One phenylalanine gives this site its character: it sits in a strand of the target, where a binder can pair with its backbone and cover its aromatic ring at once. The target is the bovine RNA polymerase II subunit A C-terminal domain phosphatase SSU72 like protein 3. Both the structures and the shifts in binding described here are computed, not measured in a laboratory.

Target sequence: IPRLERLQECRDHFEVIFTCVESVYDRVVEELWVREQETFQPVHVINVDMADNAEDATLGSLIICELCERLQQAGNLEDSLVQVLLAAERKTGKSFLHTVCFY

Starting binder: NRKEEIKELLVEAIKKIDDDEEPDAAITFALALLIALVIDGFDDDDDEDEEEIEELLERLASKIEAFASKIGIEVKFEFEGNGLIIFFRRR

Predicted starting complex, target first:
């Protein structure tokens, strides 16, 4: 099973981290919080909770694909992210979890 | 049987991406399949069918990553227990 420490060791940083299960969301947030920061750049951890069934996985996939598309088209991600998430919550009826962490 | 159905779905998803006729639908199908299989979990036996399914999952994830790269998005997938972690940045 891949480990988060290896991504940090490669000095790669990402703008957004999506999770599909709240327990995984919590572990990612905790890991980023306890790590020594190197670049101090923000990373947004977003959980789109998905149940263990094909229908919910399909809905979650559509949500993630739309979020990625909207964020790709945004000029400034930091200015746009909250509005993109709010729009997606309104459209789908789902509530997302969201935390800003730093590398 | 269930493992054969899973392998057929994975091969189909990879082929839909490779065919590149309806890329948005192919990527959505691939991602949904990846998420559903990771959350559902696998038998903990280390037989050949289990290893083949894991290889197909890695190939599918790589296809999604390659597609995203073509449109200016870098994604990475990590598997954590019953969950999937999706890393995203713009390039």
């Amino acid at each position: 099973i891949p480990r988060l420490e290896r991504l940090q060791e490669c000095r790669d940083h990402f703008e957004v981290i999506f999770t599909c299960v709240e327990s995984v969301y919590d572990r990612v947030v905790e890991e980023l919080w306890v790590r020594e920061q190197e670049t101090f750049q923000p990373v947004h951890v977003i959980n789109v909770d998905m149940a263990d069934n094909a229908e919910d996985a399909t809905l979650g996939s559509l949500i993630i694909c739309e979020l990625c598309e909207r964020l790709q088209q945004a000029g400034n991600l930091e200015d746009s992210l909250v509005q993109v998430l709010l729009a997606a919550e309104r459209k789908t009826g789902k509530s997302f979890l969201h935390t800003v962490c730093f590398y | 049987n269930r493992k054969e159905e899973i392998k057929e779905l994975l091969v189909e998803a990879i082929k839909k991406i490779d065919d590149d006729e309806e890329p948005d639908a192919a990527i959505t199908f691939a991602l949904a399949l990846l998420i559903a299989l990771v959350i559902d979990g696998f038998d903990d036996d280390d037989d050949e069918d289990e290893e083949e399914i894991e290889e197909l999952l890695e190939r599918l994830a790589s296809k999604i990553e390659a597609f995203a790269s073509k449109i200016g998005i870098e994604v990475k997938f990590e598997f954590e227990g019953n969950g999937l972690i999706i890393f995203f940045r713009r390039r």

That phenylalanine is the target's F18. In the starting model, the binder's I86 pairs with it backbone to backbone, and the side chains of the binder's I86 and F88 lie against it. Around it, the target offers a strand from E15 to T19, a greasy helix face that includes S61, I64 and C68, and a loop holding D52. The binder answers with helix 2 (T28 to D40 here) and two strands (I73 to E80, and I85 to R90). The starting binder is the first baseline, and each variant is compared with the baseline of its moment.

## Variant 1: I86L

Q: The binder's I86, in strand 2, pairs with the backbone of the target's F18 and touches the side chains of F18 and I64. Does I86L improve predicted binding to the target?

A: No, the prediction is roughly neutral, and the baseline stays. L86 keeps the backbone pairing and the F18 contact but loses I64, while the binder's I39 gains the target's C20. Leucine is as greasy as isoleucine and about the same size, which probably explains the small effect.

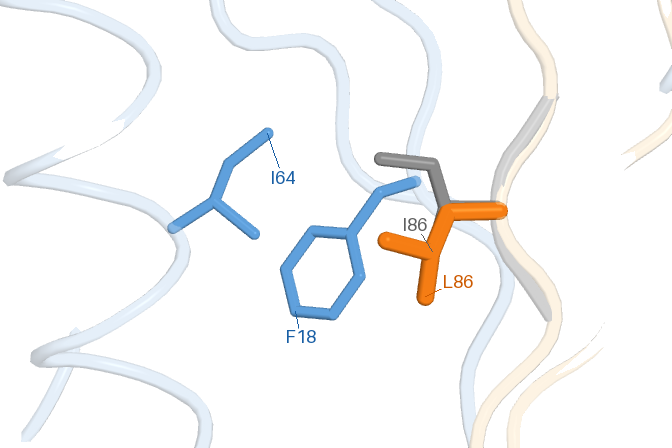
Close-up of I86L, with the old side chain in gray, the new one in orange and the target's F18 and I64 in blue. These views use one predicted model apiece and draw its polar contacts as dashes; some don't hold up in repeat predictions, and the text doesn't count them.

## Variant 2: A32H and E74V

Q: On helix 2, the binder's A32 rests on the target's T58, and its backbone hydrogen-bonds to S61. On strand 1, the binder's E74 lies against the target's F14, with its negative charge near that of D12. Which direction does predicted binding move with A32H plus E74V?

A: Nowhere; it stays about flat, so the baseline is kept. H32 touches the target's A57 and T58 and hydrogen-bonds to T58, but the bond to S61 is gone. V74 has only a faint contact with F14. The binder's R89 now forms a salt bridge with the target's D12, perhaps helped by the removal of a competing negative charge.

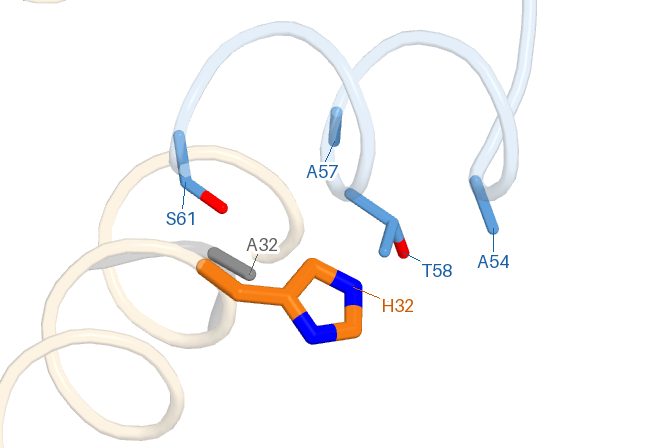
A32H beside the target's A54, A57, T58 and S61.

## Variant 3: I85L

Q: The binder's I85, in strand 2, sits against the target's V24 and V28. Would it be possible for you to tell me how predicted binding shifts, if at all, with the I85L variant of this binder?

A: It doesn't shift noticeably, and the baseline is unchanged. L85 keeps V28 and swaps V24 for the target's I17, while the neighboring I86 loses I64. One greasy side chain replaces another of similar size, so a near-even trade is a plausible reading.

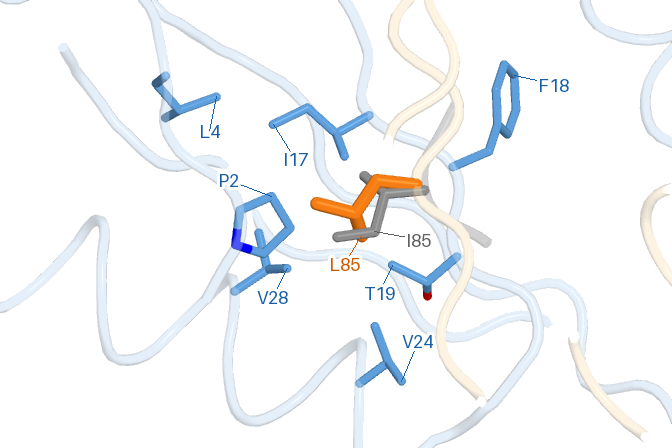
I85L among the target's P2, L4, I17, F18, T19, V24 and V28.

## Variant 4: L31Y and F87T

Q: The binder's L31, on helix 2, covers the target's S61 and I64. Its F87, in strand 2, fills a patch made by the target's L7, F14 and I17. Does the pair L31Y and F87T render the binder less effective at binding the target, as predicted?

A: Yes, far less effective, and the baseline stands. Y31 keeps only a backbone hydrogen bond to S61, and T87 loses L7. The binder's F88 also loses F18. Both mutations put a more polar side chain on a greasy patch, a likely cause, though the two effects can't be separated.

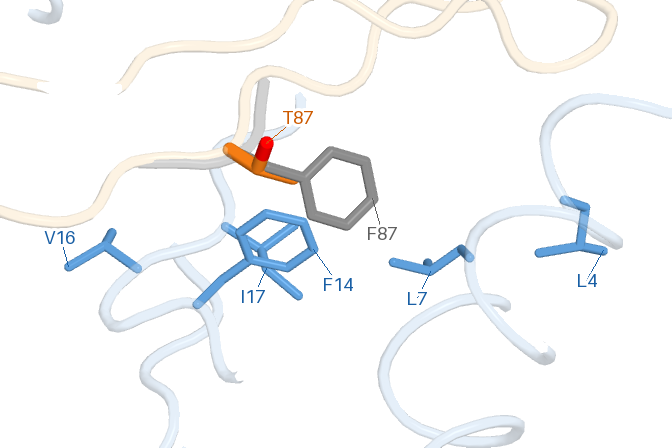
F87T with the target's L4, L7, F14, V16 and I17.

## Variant 5: R89M

Q: The binder's R89, in strand 2, lies along the target's F14 and E15, and its side chain hydrogen-bonds to the backbone of H13. Does R89M improve predicted binding to the target?

A: No, it's modelled as roughly neutral, so the baseline carries on. M89 gives up the hydrogen bond but touches H13, F14 and E15. Methionine is long and flexible like arginine, so its contacts may make up for the lost polar one.

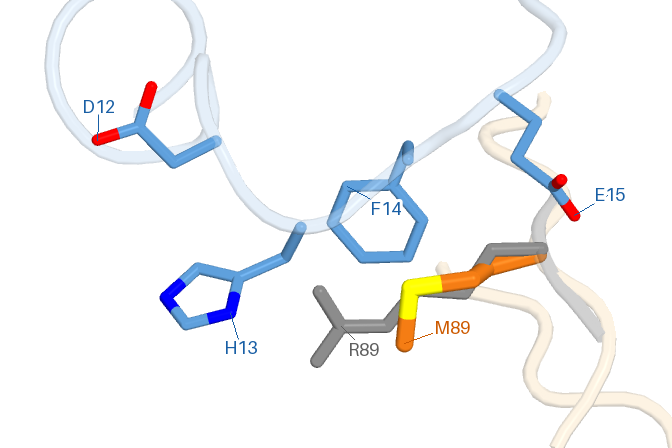
R89M near the target's D12, H13, F14 and E15.

## Variant 6: E74Q and R90I

Q: The binder's E74 touches the target's F14 and brings a negative charge close to D12. Its R90, in strand 2, has a salt bridge with the target's E15, a backbone hydrogen bond to E15, side-chain hydrogen bonds to the backbone of L71 and A74, and contacts with Q72 and L77. Which direction does predicted binding move with E74Q plus R90I?

A: Downward, by a large margin, and the baseline is retained. Q74 still touches F14 without the like charge. I90 keeps its backbone bond to E15 and touches L71 and Q72, but the salt bridge and side-chain hydrogen bonds disappear. Losing the positive charge beside E15 is the likelier cost, though the pair doesn't prove it.

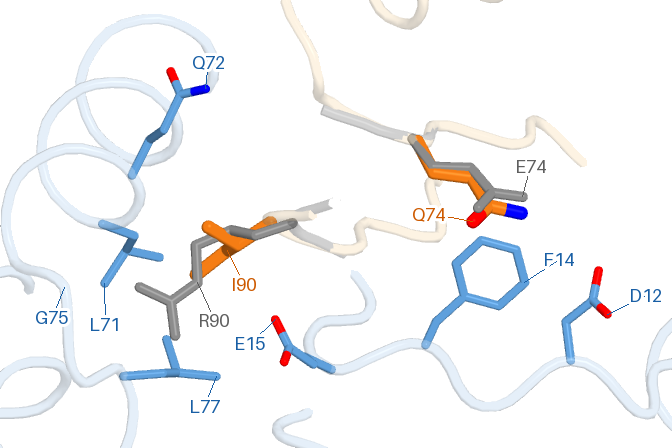
R90I and E74Q with the target's D12, F14, E15, L71, Q72, G75 and L77.

## Variant 7: A32L and R89F

Q: This variant returns to two binder positions: A32, which touches the target's T58 and bonds to S61 through its backbone, and R89, which touches F14 and E15 and bonds to the backbone of H13. Would it be possible for you to tell me how predicted binding shifts, if at all, with A32L plus R89F?

A: It shifts far downward, and the baseline stays put. L32 has no lasting contact with the target, and F89 keeps only F14. Nearby, the binder's T28 loses L62, and L31 loses S61 and I64. Helix 2 seems to lose its hold. Bulk at position 32 can't be the whole story, since H32 was tolerated, and the two mutations remain unseparated.

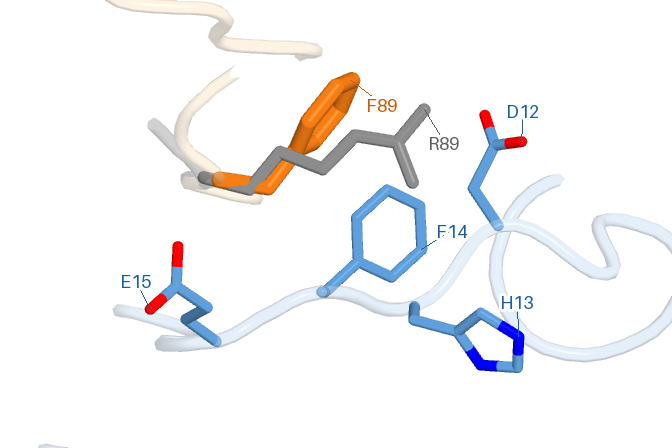
R89F beside the target's D12, H13, F14 and E15.

## Variant 8: I39H and G81N

Q: The binder's I39, on helix 2, touches the target's M50 and D52. Its G81, in a loop, has no lasting contact with the target. Does I39H with G81N render the binder less effective at binding the target, by prediction?

A: No, more effective. This variant becomes the new baseline, with H39 and N81 both carried forward. H39 touches the target's V21 and M50 and leaves D52, while N81 still reaches nothing steadily. A polar histidine may suit this loop edge better than isoleucine, but the contacts don't settle it, and the two mutations were never tried apart.

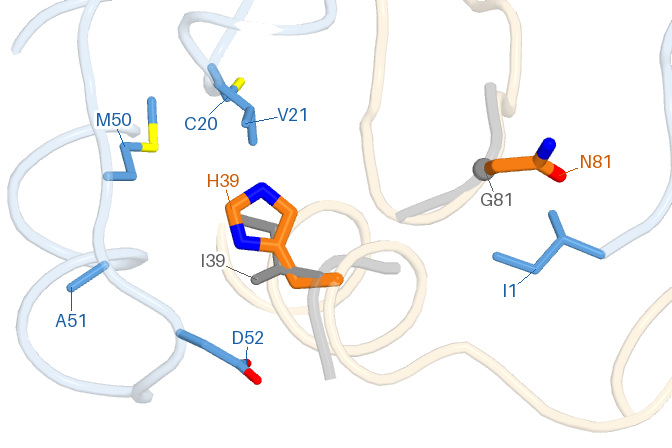
I39H and G81N with the target's I1, C20, V21, M50, A51 and D52.

## Variant 9: L33Y and D40R

Q: The binder's L33, on helix 2, has no lasting contact with the target. Its D40, at the end of the same helix, holds a negative charge near the target's D52. Does L33Y plus D40R improve predicted binding to the target?

A: No, it makes predicted binding worse, and the baseline with H39 and N81 remains. Neither Y33 nor R40 settles against the target. The like charges are gone, which might have been expected to help, so the contacts don't explain the loss.

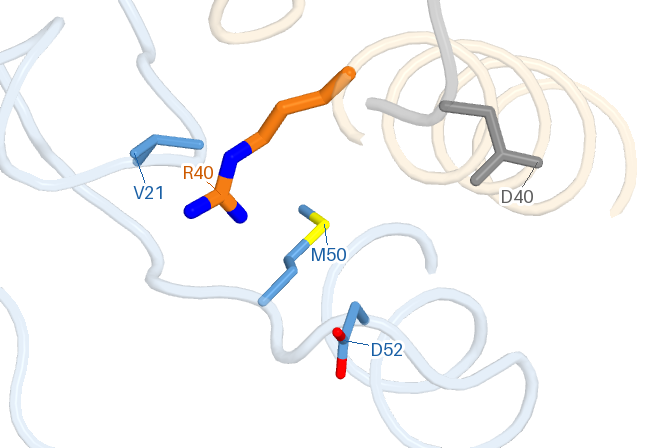
D40R near the target's V21, M50 and D52.

## Variant 10: K76R and F87I

Q: The binder's K76, in strand 1, rests on the target's F14. Its F87 touches the target's L7, F14 and I17. Which direction does predicted binding move with K76R plus F87I?

A: Downward, and the baseline is kept. R76 stays on F14, as the lysine did. I87 keeps F14 and I17 but loses L7, and the binder's E74 loses F14. Isoleucine is smaller than phenylalanine and has no ring, so it probably covers this patch less fully, though K76R could share the blame.

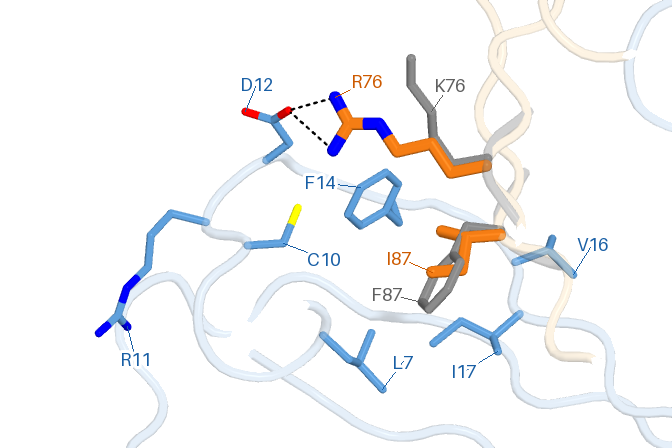
F87I and K76R with the target's L7, C10, R11, D12, F14, V16 and I17.

## Variant 11: T28L

Q: The binder's T28, near the start of helix 2, touches the target's L62. Would it be possible for you to tell me how predicted binding shifts, if at all, with the T28L variant?

A: It doesn't shift appreciably, and the baseline holds. L28 keeps L62 and adds the target's C65, as a larger, greasier side chain might. Against that, the binder's A32 loses T58 and its bond to S61, and I35 exchanges C20 for S61. The gains and losses seem to cancel.

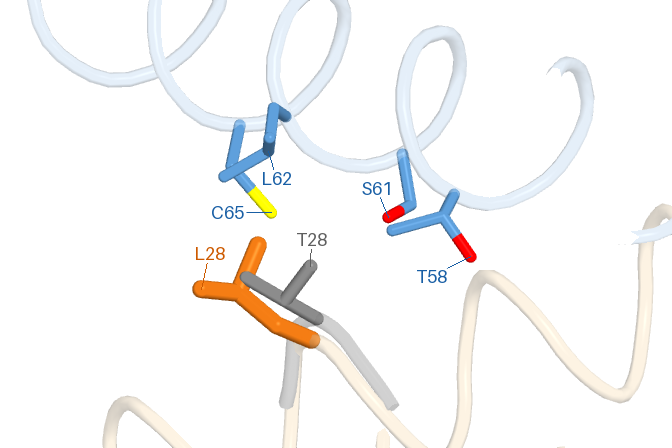
T28L with the target's T58, S61, L62 and C65.

## Variant 12: L31Q and I86Q

Q: The binder's L31 covers the target's S61 and I64. Its I86 pairs with the backbone of F18 and touches F18 and I64. Does L31Q plus I86Q render the binder less effective at binding the target, in the model?

A: Yes, far less effective, so the baseline doesn't change. Q31 keeps S61, and Q86 keeps both its pairing and its contact with F18, but neither touches I64 any longer. Two polar side chains in a greasy area are a probable cause. I86L also lost I64 at little cost, so that contact alone is not the answer.

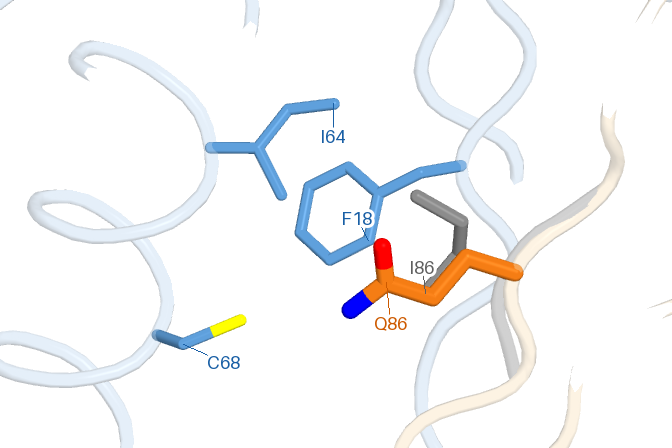
I86Q beside the target's F18, I64 and C68.

## Variant 13: I73D and F88R

Q: In the current baseline, the binder's I73 touches the target's C68 and Q72. Its F88 pairs with the backbone of E15 and V16 and covers V16, F18, C68 and L71. Does I73D plus F88R improve predicted binding to the target?

A: No, it makes predicted binding far worse, and the baseline survives. The model can't place this variant reliably, so there are no new contacts to trust. Charged side chains probably fit poorly where greasy ones were covering greasy neighbors, but the mutations can't be judged singly.

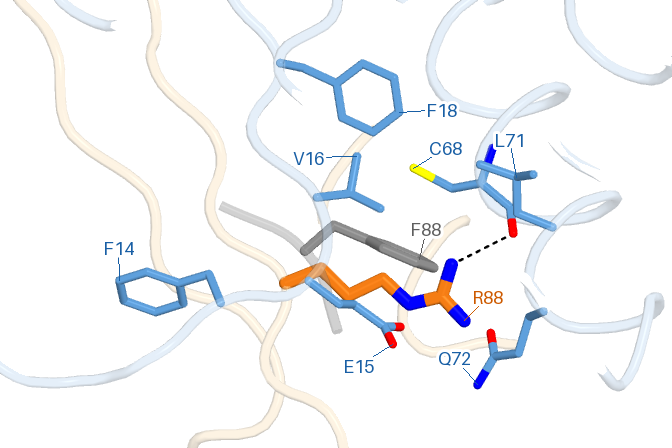
F88R with the target's F14, E15, V16, F18, C68, L71 and Q72.

## Variant 14: D40R

Q: D40R now comes alone. The binder's D40 has a negative charge near that of the target's D52. Which direction does predicted binding move?

A: Upward, and R40 joins H39 and N81 in the new baseline. R40 makes no lasting contact itself, so the likely benefit is relief from the like charges. The binder's T28 takes over the backbone hydrogen bond to S61 from A32, I35 gains S61, E54 reaches the target's I1, and I86 loses I64. Since D40R helps alone, L33Y looks like the harmful half of the earlier pair.

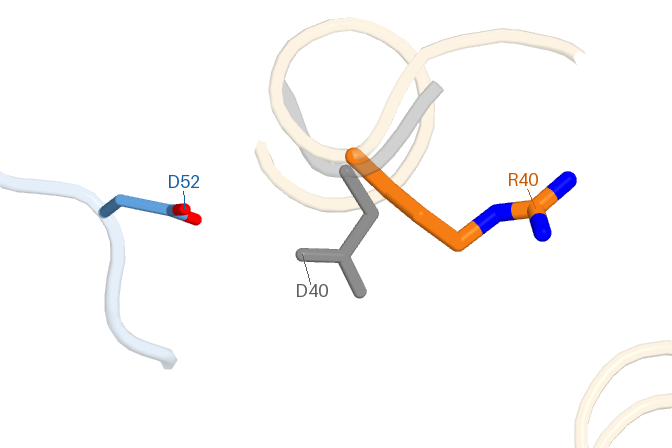
D40R close to the target's D52.

## Variant 15: I73L and R90K

Q: The binder's I73 touches the target's Q72. Its R90 has the salt bridge and backbone bond to E15, side-chain bonds to the backbone of L71 and A74, and contacts with Q72 and L77. Would it be possible for you to tell me how predicted binding shifts, if at all, with I73L plus R90K?

A: It shifts downward, and the baseline is left alone. L73 still touches Q72. K90 keeps its backbone bond to E15 and bonds to the backbone of L71, Q72 and A74, but loses the salt bridge and L77. The binder's E54 also leaves I1. From this pair alone, either mutation could be at fault.

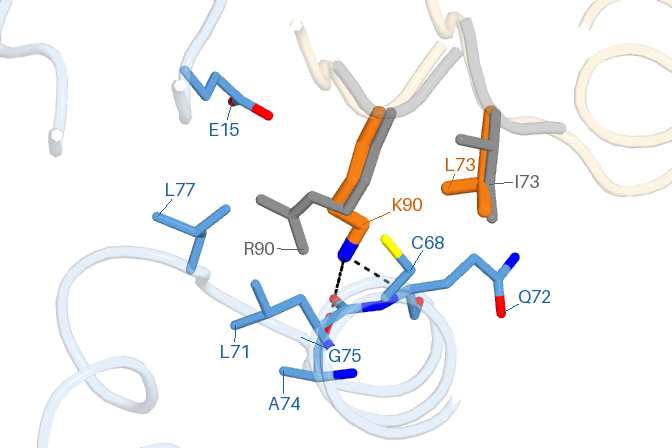
R90K and I73L with the target's E15, C68, L71, Q72, A74, G75 and L77.

## Variant 16: A36L

Q: The binder's A36, on helix 2, only grazes the target's A57. Does A36L render the binder less effective at binding the target, as modelled?

A: No; about equally effective, and the baseline is unaltered. L36 reaches the target's N53 and A54, and R40 now forms a salt bridge with D52. These additions look favorable, yet the prediction hardly moves, and the contacts don't say why.

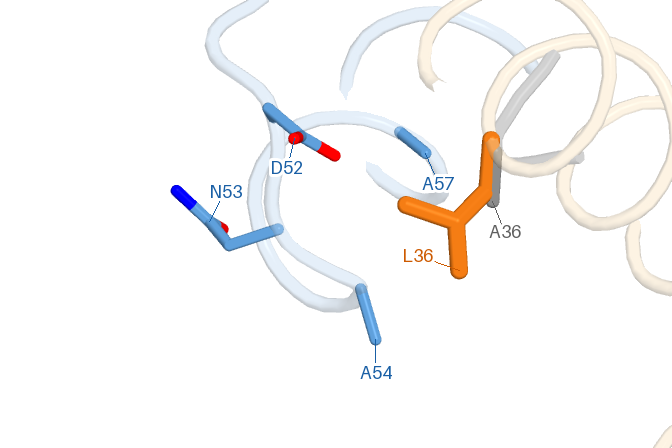
A36L near the target's D52, N53, A54 and A57.

## Variant 17: R90K

Q: Here the binder's R90, with its salt bridge to the target's E15 and its bonds to the backbone of L71 and A74, is changed by itself. Does R90K improve predicted binding to the target?

A: No, it's predicted to be roughly neutral, and the baseline remains. K90 loses the salt bridge but bonds to the backbone of L71, Q72 and A74, and touches L71, Q72 and L77. Keeping a positive charge here may be what matters. By comparison, I73L now looks like the costly half of the earlier pair.

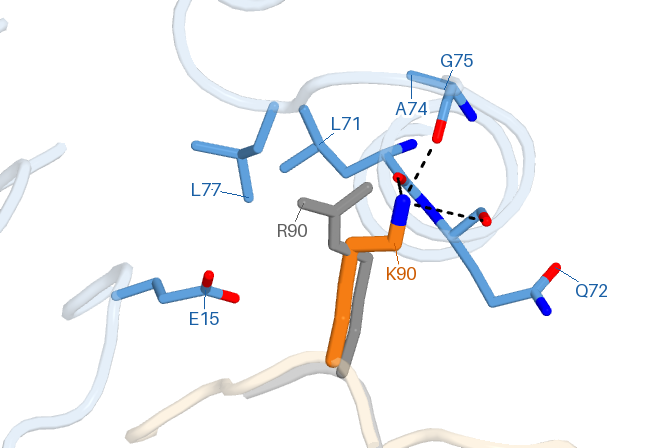
R90K with the target's E15, L71, Q72, A74, G75 and L77.

## Variant 18: F88I

Q: The binder's F88 pairs with the backbone of the target's E15 and V16 and covers V16, F18, C68 and L71. Which direction does predicted binding move with F88I?

A: Downward, so the baseline is not replaced. I88 keeps the backbone pairing, F18 and C68, but loses V16 and L71. The binder's A32 also leaves T58. Isoleucine is greasy but smaller and not aromatic, so it probably covers less of this surface.

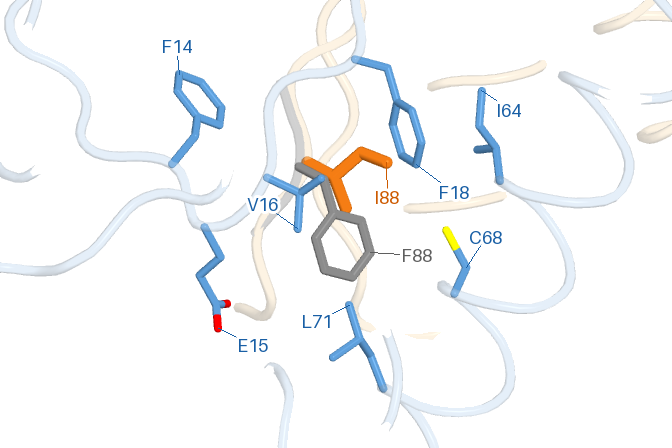
F88I among the target's F14, E15, V16, F18, I64, C68 and L71.

## Variant 19: L33Y and R90K

Q: The binder's L33 has no lasting contact with the target, while R90 bridges to E15 and bonds to the backbone of L71 and A74. Would it be possible for you to tell me how predicted binding shifts, if at all, with L33Y plus R90K?

A: It shifts far downward, and the baseline stays. K90 makes much the same contacts as it did alone, minus L77, and Y33 touches nothing steadily. Since R90K alone was neutral, L33Y appears responsible. The contacts don't show why; a larger, more polar side chain may disturb the binder's own packing.

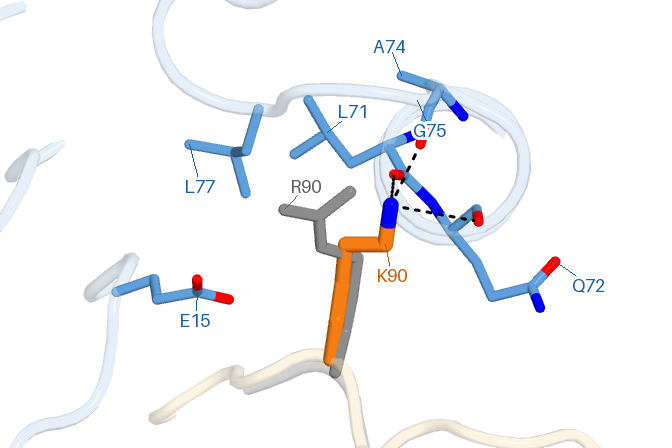
R90K beside the target's E15, L71, Q72, A74, G75 and L77.

## The best design and what this target wants

The best design is the starting binder with I39H, G81N and D40R. It is predicted to bind far better than the start.

Final binder: NRKEEIKELLVEAIKKIDDDEEPDAAITFALALLIALVHRGFDDDDDEDEEEIEELLERLASKIEAFASKIGIEVKFEFENNGLIIFFRRR

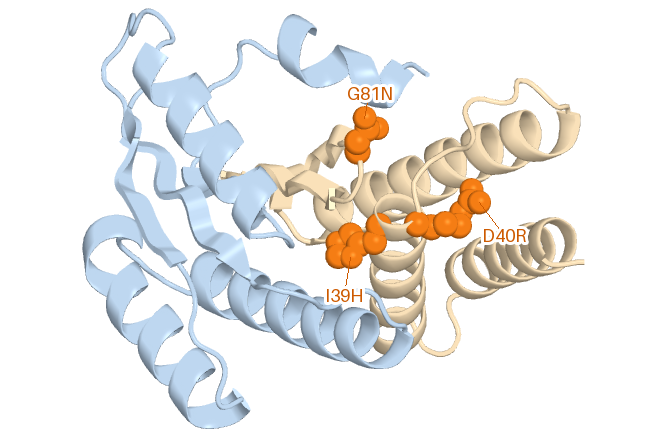
The whole final complex, with the target in pale blue, the binder in pale orange and the side chains that differ from the start as orange spheres.

The predictions favor a binder whose strand 2 pairs with the target's strand from E15 to F18 and presents large, greasy side chains. Position 88 favors phenylalanine: isoleucine weakens predicted binding, and arginine fails in a pair. Position 87 also seems to want phenylalanine, though both of its replacements came with a partner. Positions 85 and 86 accept leucine or isoleucine, while glutamine at 86 is suspect.

Position 90 favors a positive charge near the target's E15. Lysine does about as well as arginine, and isoleucine belongs to a pair that fails badly. Position 89 is more forgiving, since methionine is tolerated. Position 73 favors isoleucine, with leucine apparently costly.

On helix 2, a greasy residue at 31 is the safer choice over the target's S61 and I64, because tyrosine and glutamine both appear in failing pairs. Positions 28 and 36 tolerate leucine without gaining from it. Position 33 should stay leucine even though it doesn't touch the target: tyrosine there spoils two otherwise acceptable variants.

At the end of helix 2, the clearest lesson concerns charge: avoid a negative side chain near the target's D52, and prefer arginine at 40. Histidine at 39 comes with a gain, but it shares the credit with N81.